# A minibinder against a D-Ala-D-Ala carboxypeptidase

Target sequence: MIKKIFIICFLFISVKSSALETSAKQAYLIDVLSGEVLFEKNKEQKISPASITKIMTAIVAFDLIKKGDLKLEEKFKVSKNAWRMSSKGFSSMFIMPNDRVSVENLLKGIIIVSGNDACIALAEGIAGTEEEFVNMMNNMAEKIGLSNTRFANSSGIYDGNNYSTVEDISKMSIYLINNFPNLYKYYSEKKFTWDRTGGAPITQGNRNPILYKDMGGDGIKTGYLNNSGYSLAATIKKNDRRILSVVSGTDSKNARSRETVRLLSYAENRFDLLKINKIDKNYKIKTWNLKQKTVQLELKNNIYLTIPKRKKNKLKIEIDHEKDILSSELKKGSPVSKLNIYYDNDLIKSEILYSSLNTEKENFFVRFLNSISLLIWG

Starting binder sequence: SPKEEYEKQKEKLKKQGNKLHDALHEFREKNDDDDDGEGGNKLFEKLFEMLLKKMDEAEEKMKKAEE

The two are predicted to dock like this:
Amino acid sequence: MIKKIFIICFLFISVKSSALETSAKQAYLIDVLSGEVLFEKNKEQKISPASITKIMTAIVAFDLIKKGDLKLEEKFKVSKNAWRMSSKGFSSMFIMPNDRVSVENLLKGIIIVSGNDACIALAEGIAGTEEEFVNMMNNMAEKIGLSNTRFANSSGIYDGNNYSTVEDISKMSIYLINNFPNLYKYYSEKKFTWDRTGGAPITQGNRNPILYKDMGGDGIKTGYLNNSGYSLAATIKKNDRRILSVVSGTDSKNARSRETVRLLSYAENRFDLLKINKIDKNYKIKTWNLKQKTVQLELKNNIYLTIPKRKKNKLKIEIDHEKDILSSELKKGSPVSKLNIYYDNDLIKSEILYSSLNTEKENFFVRFLNSISLLIWG
Amino acid sequence: SPKEEYEKQKEKLKKQGNKLHDALHEFREKNDDDDDGEGGNKLFEKLFEMLLKKMDEAEEKMKKAEE
Repeated sequence: MIKKIFIICFLFISVKSSALETSAKQAYLIDVLSGEVLFEKNKEQKISPASITKIMTAIVAFDLIKKGDLKLEEKFKVSKNAWRMSSKGFSSMFIMPNDRVSVENLLKGIIIVSGNDACIALAEGIAGTEEEFVNMMNNMAEKIGLSNTRFANSSGIYDGNNYSTVEDISKMSIYLINNFPNLYKYYSEKKFTWDRTGGAPITQGNRNPILYKDMGGDGIKTGYLNNSGYSLAATIKKNDRRILSVVSGTDSKNARSRETVRLLSYAENRFDLLKINKIDKNYKIKTWNLKQKTVQLELKNNIYLTIPKRKKNKLKIEIDHEKDILSSELKKGSPVSKLNIYYDNDLIKSEILYSSLNTEKENFFVRFLNSISLLIWG
Repeated sequence: SPKEEYEKQKEKLKKQGNKLHDALHEFREKNDDDDDGEGGNKLFEKLFEMLLKKMDEAEEKMKKAEE
């Protein structure tokens, strides 16, 4: 009886240790190119984003720069409102009232240092007041489709009207990376020096742990509030593959880092990103009664799939077409067939293949002979 | 002149503000502060407000001298 109990206990422990779990209260893990969500926990639960709010503050500024309405070298005068953020002990770039600070330095202060004073200075410089800048933040949230997100300030200091979700933070992060690839490079900088007047320069490090893990980490932002715990939006890029995690509600900085690395490693080690090229020599069909005996086809876009490692042999790619299309004259760029992708015999994706050239019908005599041959041989 | 006196006081107050920033920066590094800095310290808050009040007083004195 005792020996049977011990055997059962070991079996249950072994089974539990194989499942992916996290001590984070909310989590989201996505393979960005395919859009495949690889893990989620409470993805729609509203959270206080804390300094992850500063991602949206940067997006608003980056959007204005991209449009030509704001320049990196433009300087803003620092108000006493910005100074007061330092007096409350919040993370700071350490700008002084009446300093004139470039947009680039304010953005580095926000991104690298999590400078709450820099958030106020940037918001006031762009919009006149932080309140008007918050309107711009919320308008951008609507544009991106962050339906479970609302901003109440530019820095993420606690406010009950300041909330998001790990899913919405993922969407915002992807928008940042895709729309501002050059300006995104600030997120991978490991330190920032504010060269102040009237004192020695102040150098501060980027606290994003993913930058120091030798995993291809290049962003994005940490967060902390006493009542919400620790959070991190982090991403790794290797070659052309990007994996993004959002972790929220850990009990310590170390737990935040551990759970982030664990999720990103899980995606990298357990799944492959398969690229199906837009153009491939095998995208062709045989024709009937056309001068061109085969037609080269192409997809509109590359296809990305995330599949479990060592399961590529379960994929089957087939060209599917209607029979009468084989005898129809084709125009370059017209839809011809479908590329069907099966996983374990289930259709998982179907994309249109387009003609890469114009085709012409055969002369009447050849078409007549082909018709006779079809009637005889089937 | 009033303008010269104000510029000297402004430079002095900026130097004091930078020293206060240095002290706060050292305090945070020694205490392994949160990376978002949501914690406060009542001594630093008081010192910052005192310096801000001196800046306000210097500005008011200059405004009255221009009238």

The target is a serine-type D-Ala-D-Ala carboxypeptidase from Candidatus Pelagibacteraceae. The 67-residue binder has two helices joined by an acidic loop. Helix 1 lies against target F94, M96 and R196 to G199, the loop reaches toward target S51, Y224 and R256, and helix 2 covers target K80 to S87.

All structures and effects here come from computation, not from experiment. Each mutant is made from and compared with the current lead, initially the starting binder.

## The helices and the acidic loop

The first mutant is K14L+E45D. Binder K14 forms a salt bridge with target D99 and a hydrogen bond to T197, while binder E45 grazes target S87 and K88. When the pair goes into the binder, predicted affinity holds. L14 rests against target M96 and T197, and D45 hydrogen-bonds to the backbone of target K88. These contacts may offset the lost salt bridge. Neither mutation is kept.

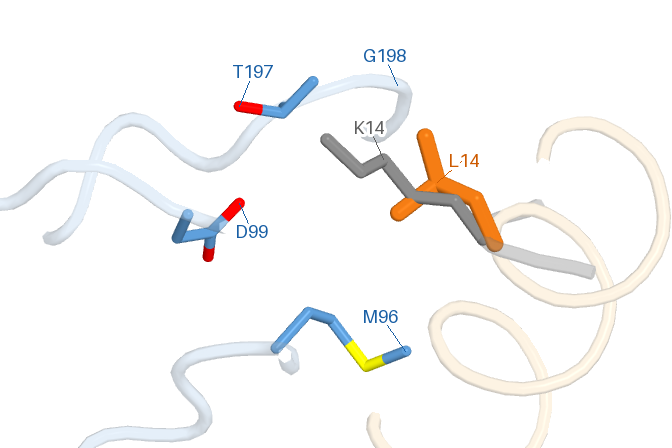
K14L near target M96, D99 and T197, with the old side chain gray, the new one orange and target residues blue. Throughout, dashed lines are the polar contacts of just the one model drawn; the text follows the consensus of the predictions, so the two can differ.

D34N neutralizes a loop aspartate that lies against target Y224 and hydrogen-bonds to Y230. It leaves the modelled hold on the target as it was and is not kept. N34 bonds to target K253 and, through its backbone, R207, while binder D36 loses its bond to the target Y224 backbone. The loop seems to trade one set of polar partners for another.

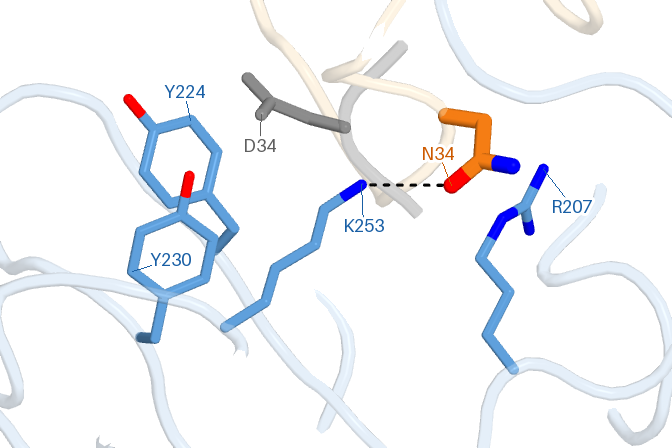
D34N among target R207, Y224, Y230 and K253.

In L13V+N18K, binder L13 only brushes target M96, whereas N18 hydrogen-bonds along the target loop at R196, T197 and G198. Once both are introduced, the design is predicted to be a far weaker binder, and the current lead stays. K18 still touches target G198 and G199 but makes none of those bonds. The salt bridges from binder K14 and D22 to target D99 and R196 also vanish. A long lysine probably cannot replace a short amide that both donates and accepts hydrogen bonds, though this mutant does not separate the two mutations.

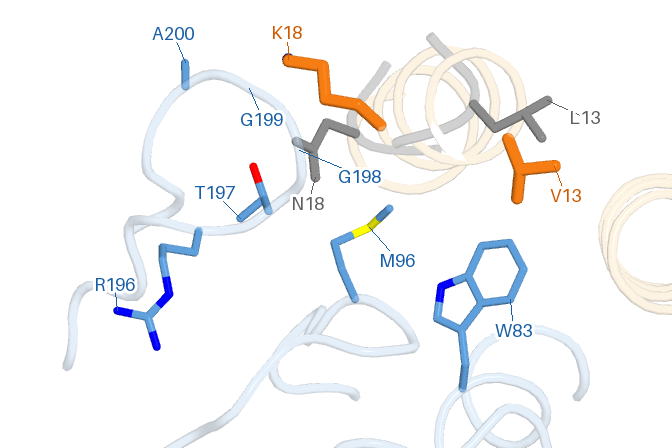
N18K and L13V with target W83, M96 and R196 to A200.

D22E+E59D lengthens the acid paired with target R196 and shortens the one paired with target K80. With these in the binder, computed affinity holds, and neither is kept. Both salt bridges survive, probably because the flexible basic partners accommodate a small change in reach.

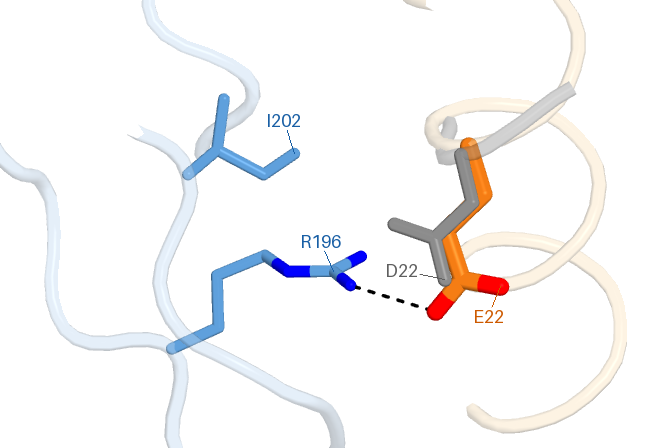
D22E beside target R196 and I202.

D36Q replaces a loop residue that hydrogen-bonds to target S51 and the Y224 backbone. It leaves the predicted grip about level with the current lead, which stays. Q36 makes only glancing contacts, and binder R28 and D35 lose hydrogen bonds, while binder E49 gains a salt bridge to target R84. Either that gain compensates or the lost bonds contribute little.

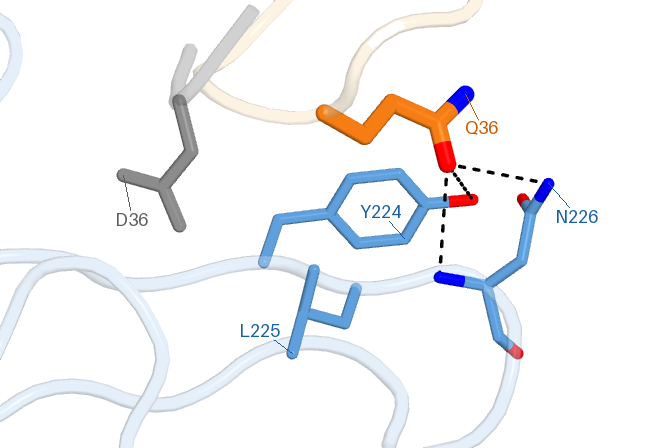
D36Q near target Y224, L225 and N226, with the old binder laid onto the new pose.

F48Y adds a hydroxyl to the ring that sits against target W83, S86 and S87. Once it is introduced, the binder is predicted to be neither tighter nor weaker, so F48 stays. Y48 keeps that packing and adds a backbone hydrogen bond to target W83, suggesting that the shared aromatic ring is what counts.

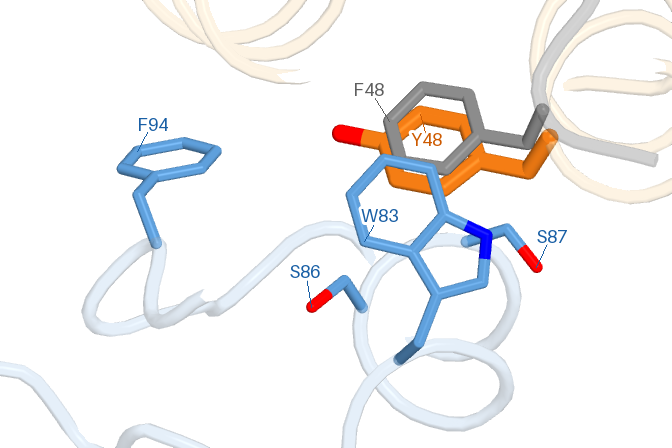
F48Y with target W83, S86, S87 and F94.

D22E+E38R again lengthens the partner of target R196 and reverses a loop charge that skims target L225 and N226. When these go in, expected affinity holds, and the current lead is unchanged. E22 keeps the salt bridge, and R38 merely grazes target G89. Position 38 is probably too loosely engaged for its charge to matter.

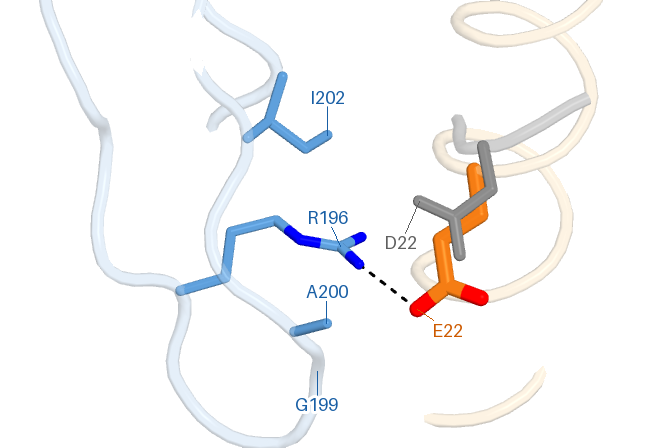
D22E with target R196, G199, A200 and I202.

L13V+E49K changes two lightly engaged binder residues, L13 near target M96 and E49 near target R84 and S87. It leaves the modelled hold as it was and is set aside. V13 stays peripheral, and K49 finds no lasting partner. Tolerance of L13V here points to N18K as the likelier cause of the earlier large loss.

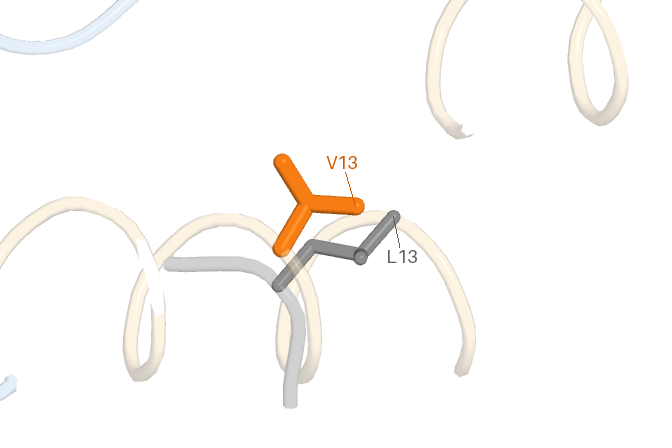
L13V, with no target residue close enough to be drawn.

R28K swaps the basic residue that hydrogen-bonds to the backbone of target G89. With lysine in place, predicted binding is neither tighter nor weaker, and R28 stays. K28 makes the same bond, so either donor appears to serve.

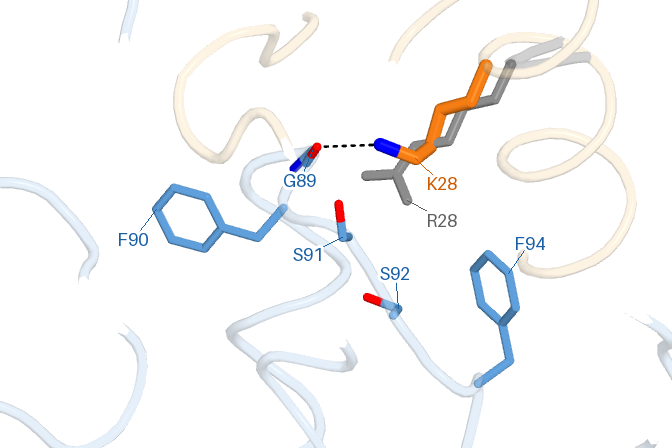
R28K beside target G89, F90, S91 and F94.

In G37F+M55L, binder G37 lightly touches target G89 and F90, and M55 rests on target P97. When both go into the binder, predicted affinity holds, and neither is kept. F37 gains no real packing, and L55 leaves target P97 to brush K80. New contacts from binder R28 to target S91 and binder E49 to target R84 may balance that loss.

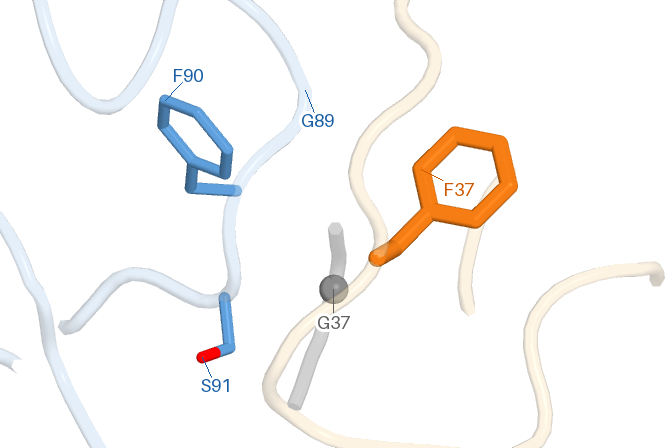
G37F near target G89, F90 and S91.

## Around target K80, R84 and S51

E49D+D56N shortens an acid that only grazes target R84 and S87, and neutralizes another that forms a salt bridge with target K80. It leaves the predicted hold tighter, and this mutant becomes the current lead. D49 now forms a salt bridge with target R84, and N56 keeps a hydrogen bond to target K80. Binder H21 and R28 gain bonds to the backbones of target F94 and S86. The shorter acid may suit the arginine better, but E49 reaches it in other mutants without net benefit, and neither mutation is tested alone.

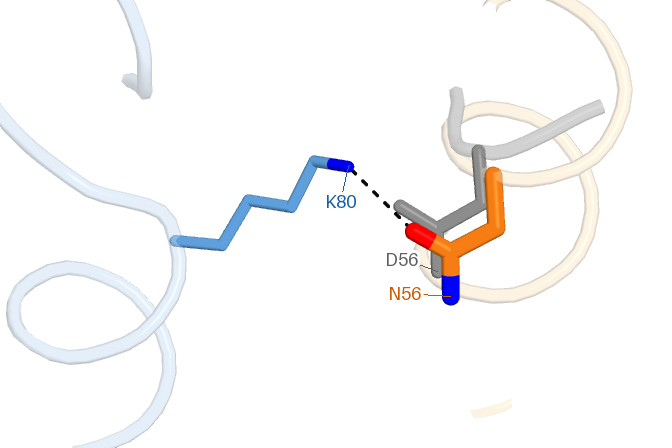
D56N beside target K80.

D36A removes the carboxylate from the loop residue that hydrogen-bonds to target S51. Once it is introduced, the binder is computed to be neither tighter nor weaker, and D36 stays. A36 lies against target Y224, and binder E45 settles on target S87. As with D36Q, the bond to target S51 looks dispensable.

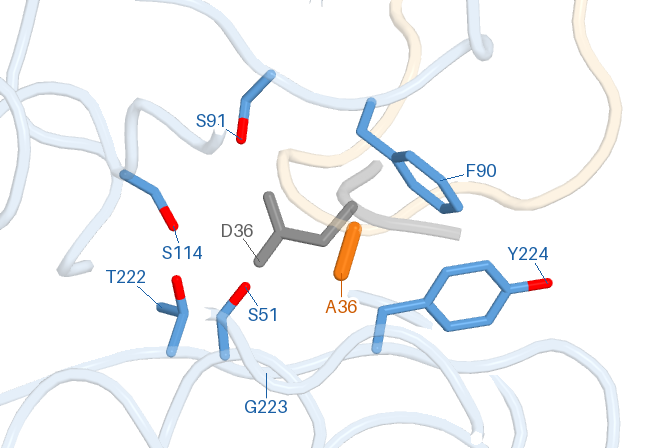
D36A among target S51, S114, T222 and Y224.

L52Y+N56Y places tyrosines where binder L52 contacts target K80 and W83 and binder N56 hydrogen-bonds to target K80. When these go in, predicted affinity falls, so the current lead stays. Y52 keeps the leucine's partners and adds target P97, but Y56 has no stable contact, and binder H21 loses its bond to the target F94 backbone. The lost polar contacts may outweigh the added packing, though either mutation could be responsible.

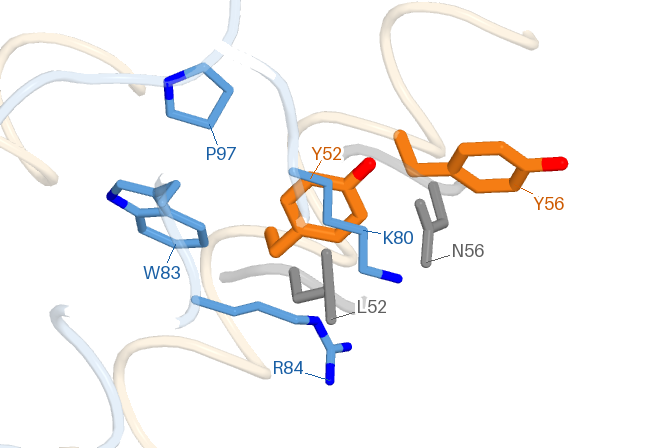
L52Y and N56Y with target K80, W83, R84 and P97.

L52E puts an acid in place of that same leucine against target K80 and W83. It leaves the modelled grip tighter and is carried into the current lead. E52 still lies against target W83 and adds a salt bridge to R84. Binder F48 gains a backbone hydrogen bond to target R84 and binder M55 meets target K80, although binder R28 loses contacts. Glutamate probably suits this spot because its methylenes cover the tryptophan while its carboxylate reaches the arginine.

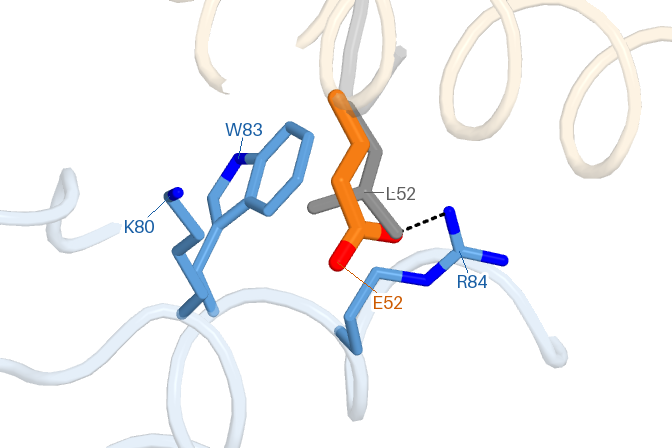
L52E with target K80, W83 and R84.

## Along helix 1

K3Q changes a binder residue with no persistent target contact. Once it is introduced, predicted binding is neither tighter nor weaker, and K3 stays. Q3 is equally unengaged, which likely explains the result.

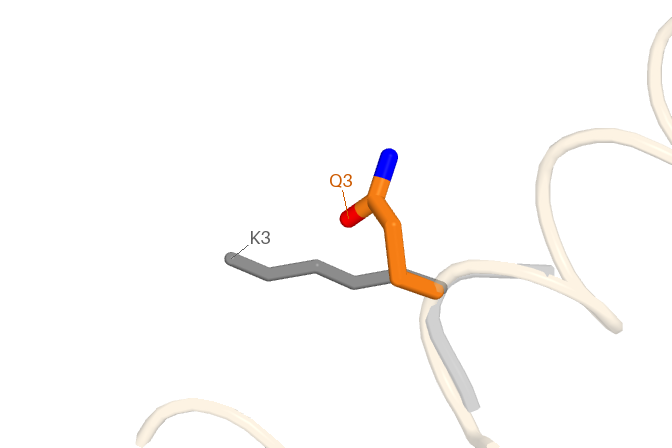
K3Q, with no target residue near enough to be drawn.

In K14L+L24V, binder K14 bonds to target D99 and T197, and L24 sits on target S86 and F94. When the pair goes in, expected affinity holds, and neither is kept. L14 again rests on target M96 and T197, while V24 retains only target F94. Nonpolar packing at position 14 may once more stand in for the polar bonds.

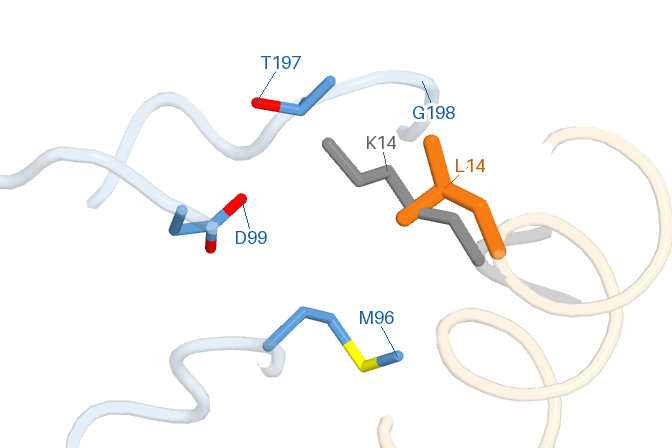
K14L with target M96, D99, T197 and G198.

## The whole interface

The best design overall is E49D+L52E+D56N, predicted to bind far better than the start, with a confidently modelled interface.

Final binder sequence: SPKEEYEKQKEKLKKQGNKLHDALHEFREKNDDDDDGEGGNKLFEKLFDMLEKKMNEAEEKMKKAEE

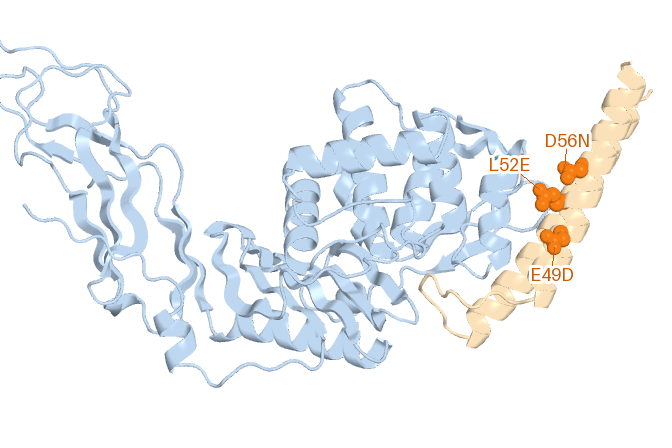
The final complex, with the target pale blue, the binder pale orange and side chains that differ from the start as orange spheres.

On helix 2, the predictions favor nonpolar packing from F48, L51 and M55 around target W83, with tyrosine also tolerated at 48. Beside that patch they favor acids, D49 and E52, facing target R84, and polar partners, N56 and an acid at 59, for target K80. Tyrosines placed together at 52 and 56 are disfavored.

On helix 1, they favor keeping the small amide of N18 against the target R196 to G199 loop and avoiding lysine there, a lesson inferred from a double mutant. An acid at 22 pairs with target R196, and either arginine or lysine at 28 reaches target G89. Binder H21 and H25, never varied, flank target F94. Binder positions 3, 13, 14 and 24 and loop positions 34 and 36 to 38 accept the substitutions tried, without predicted gain.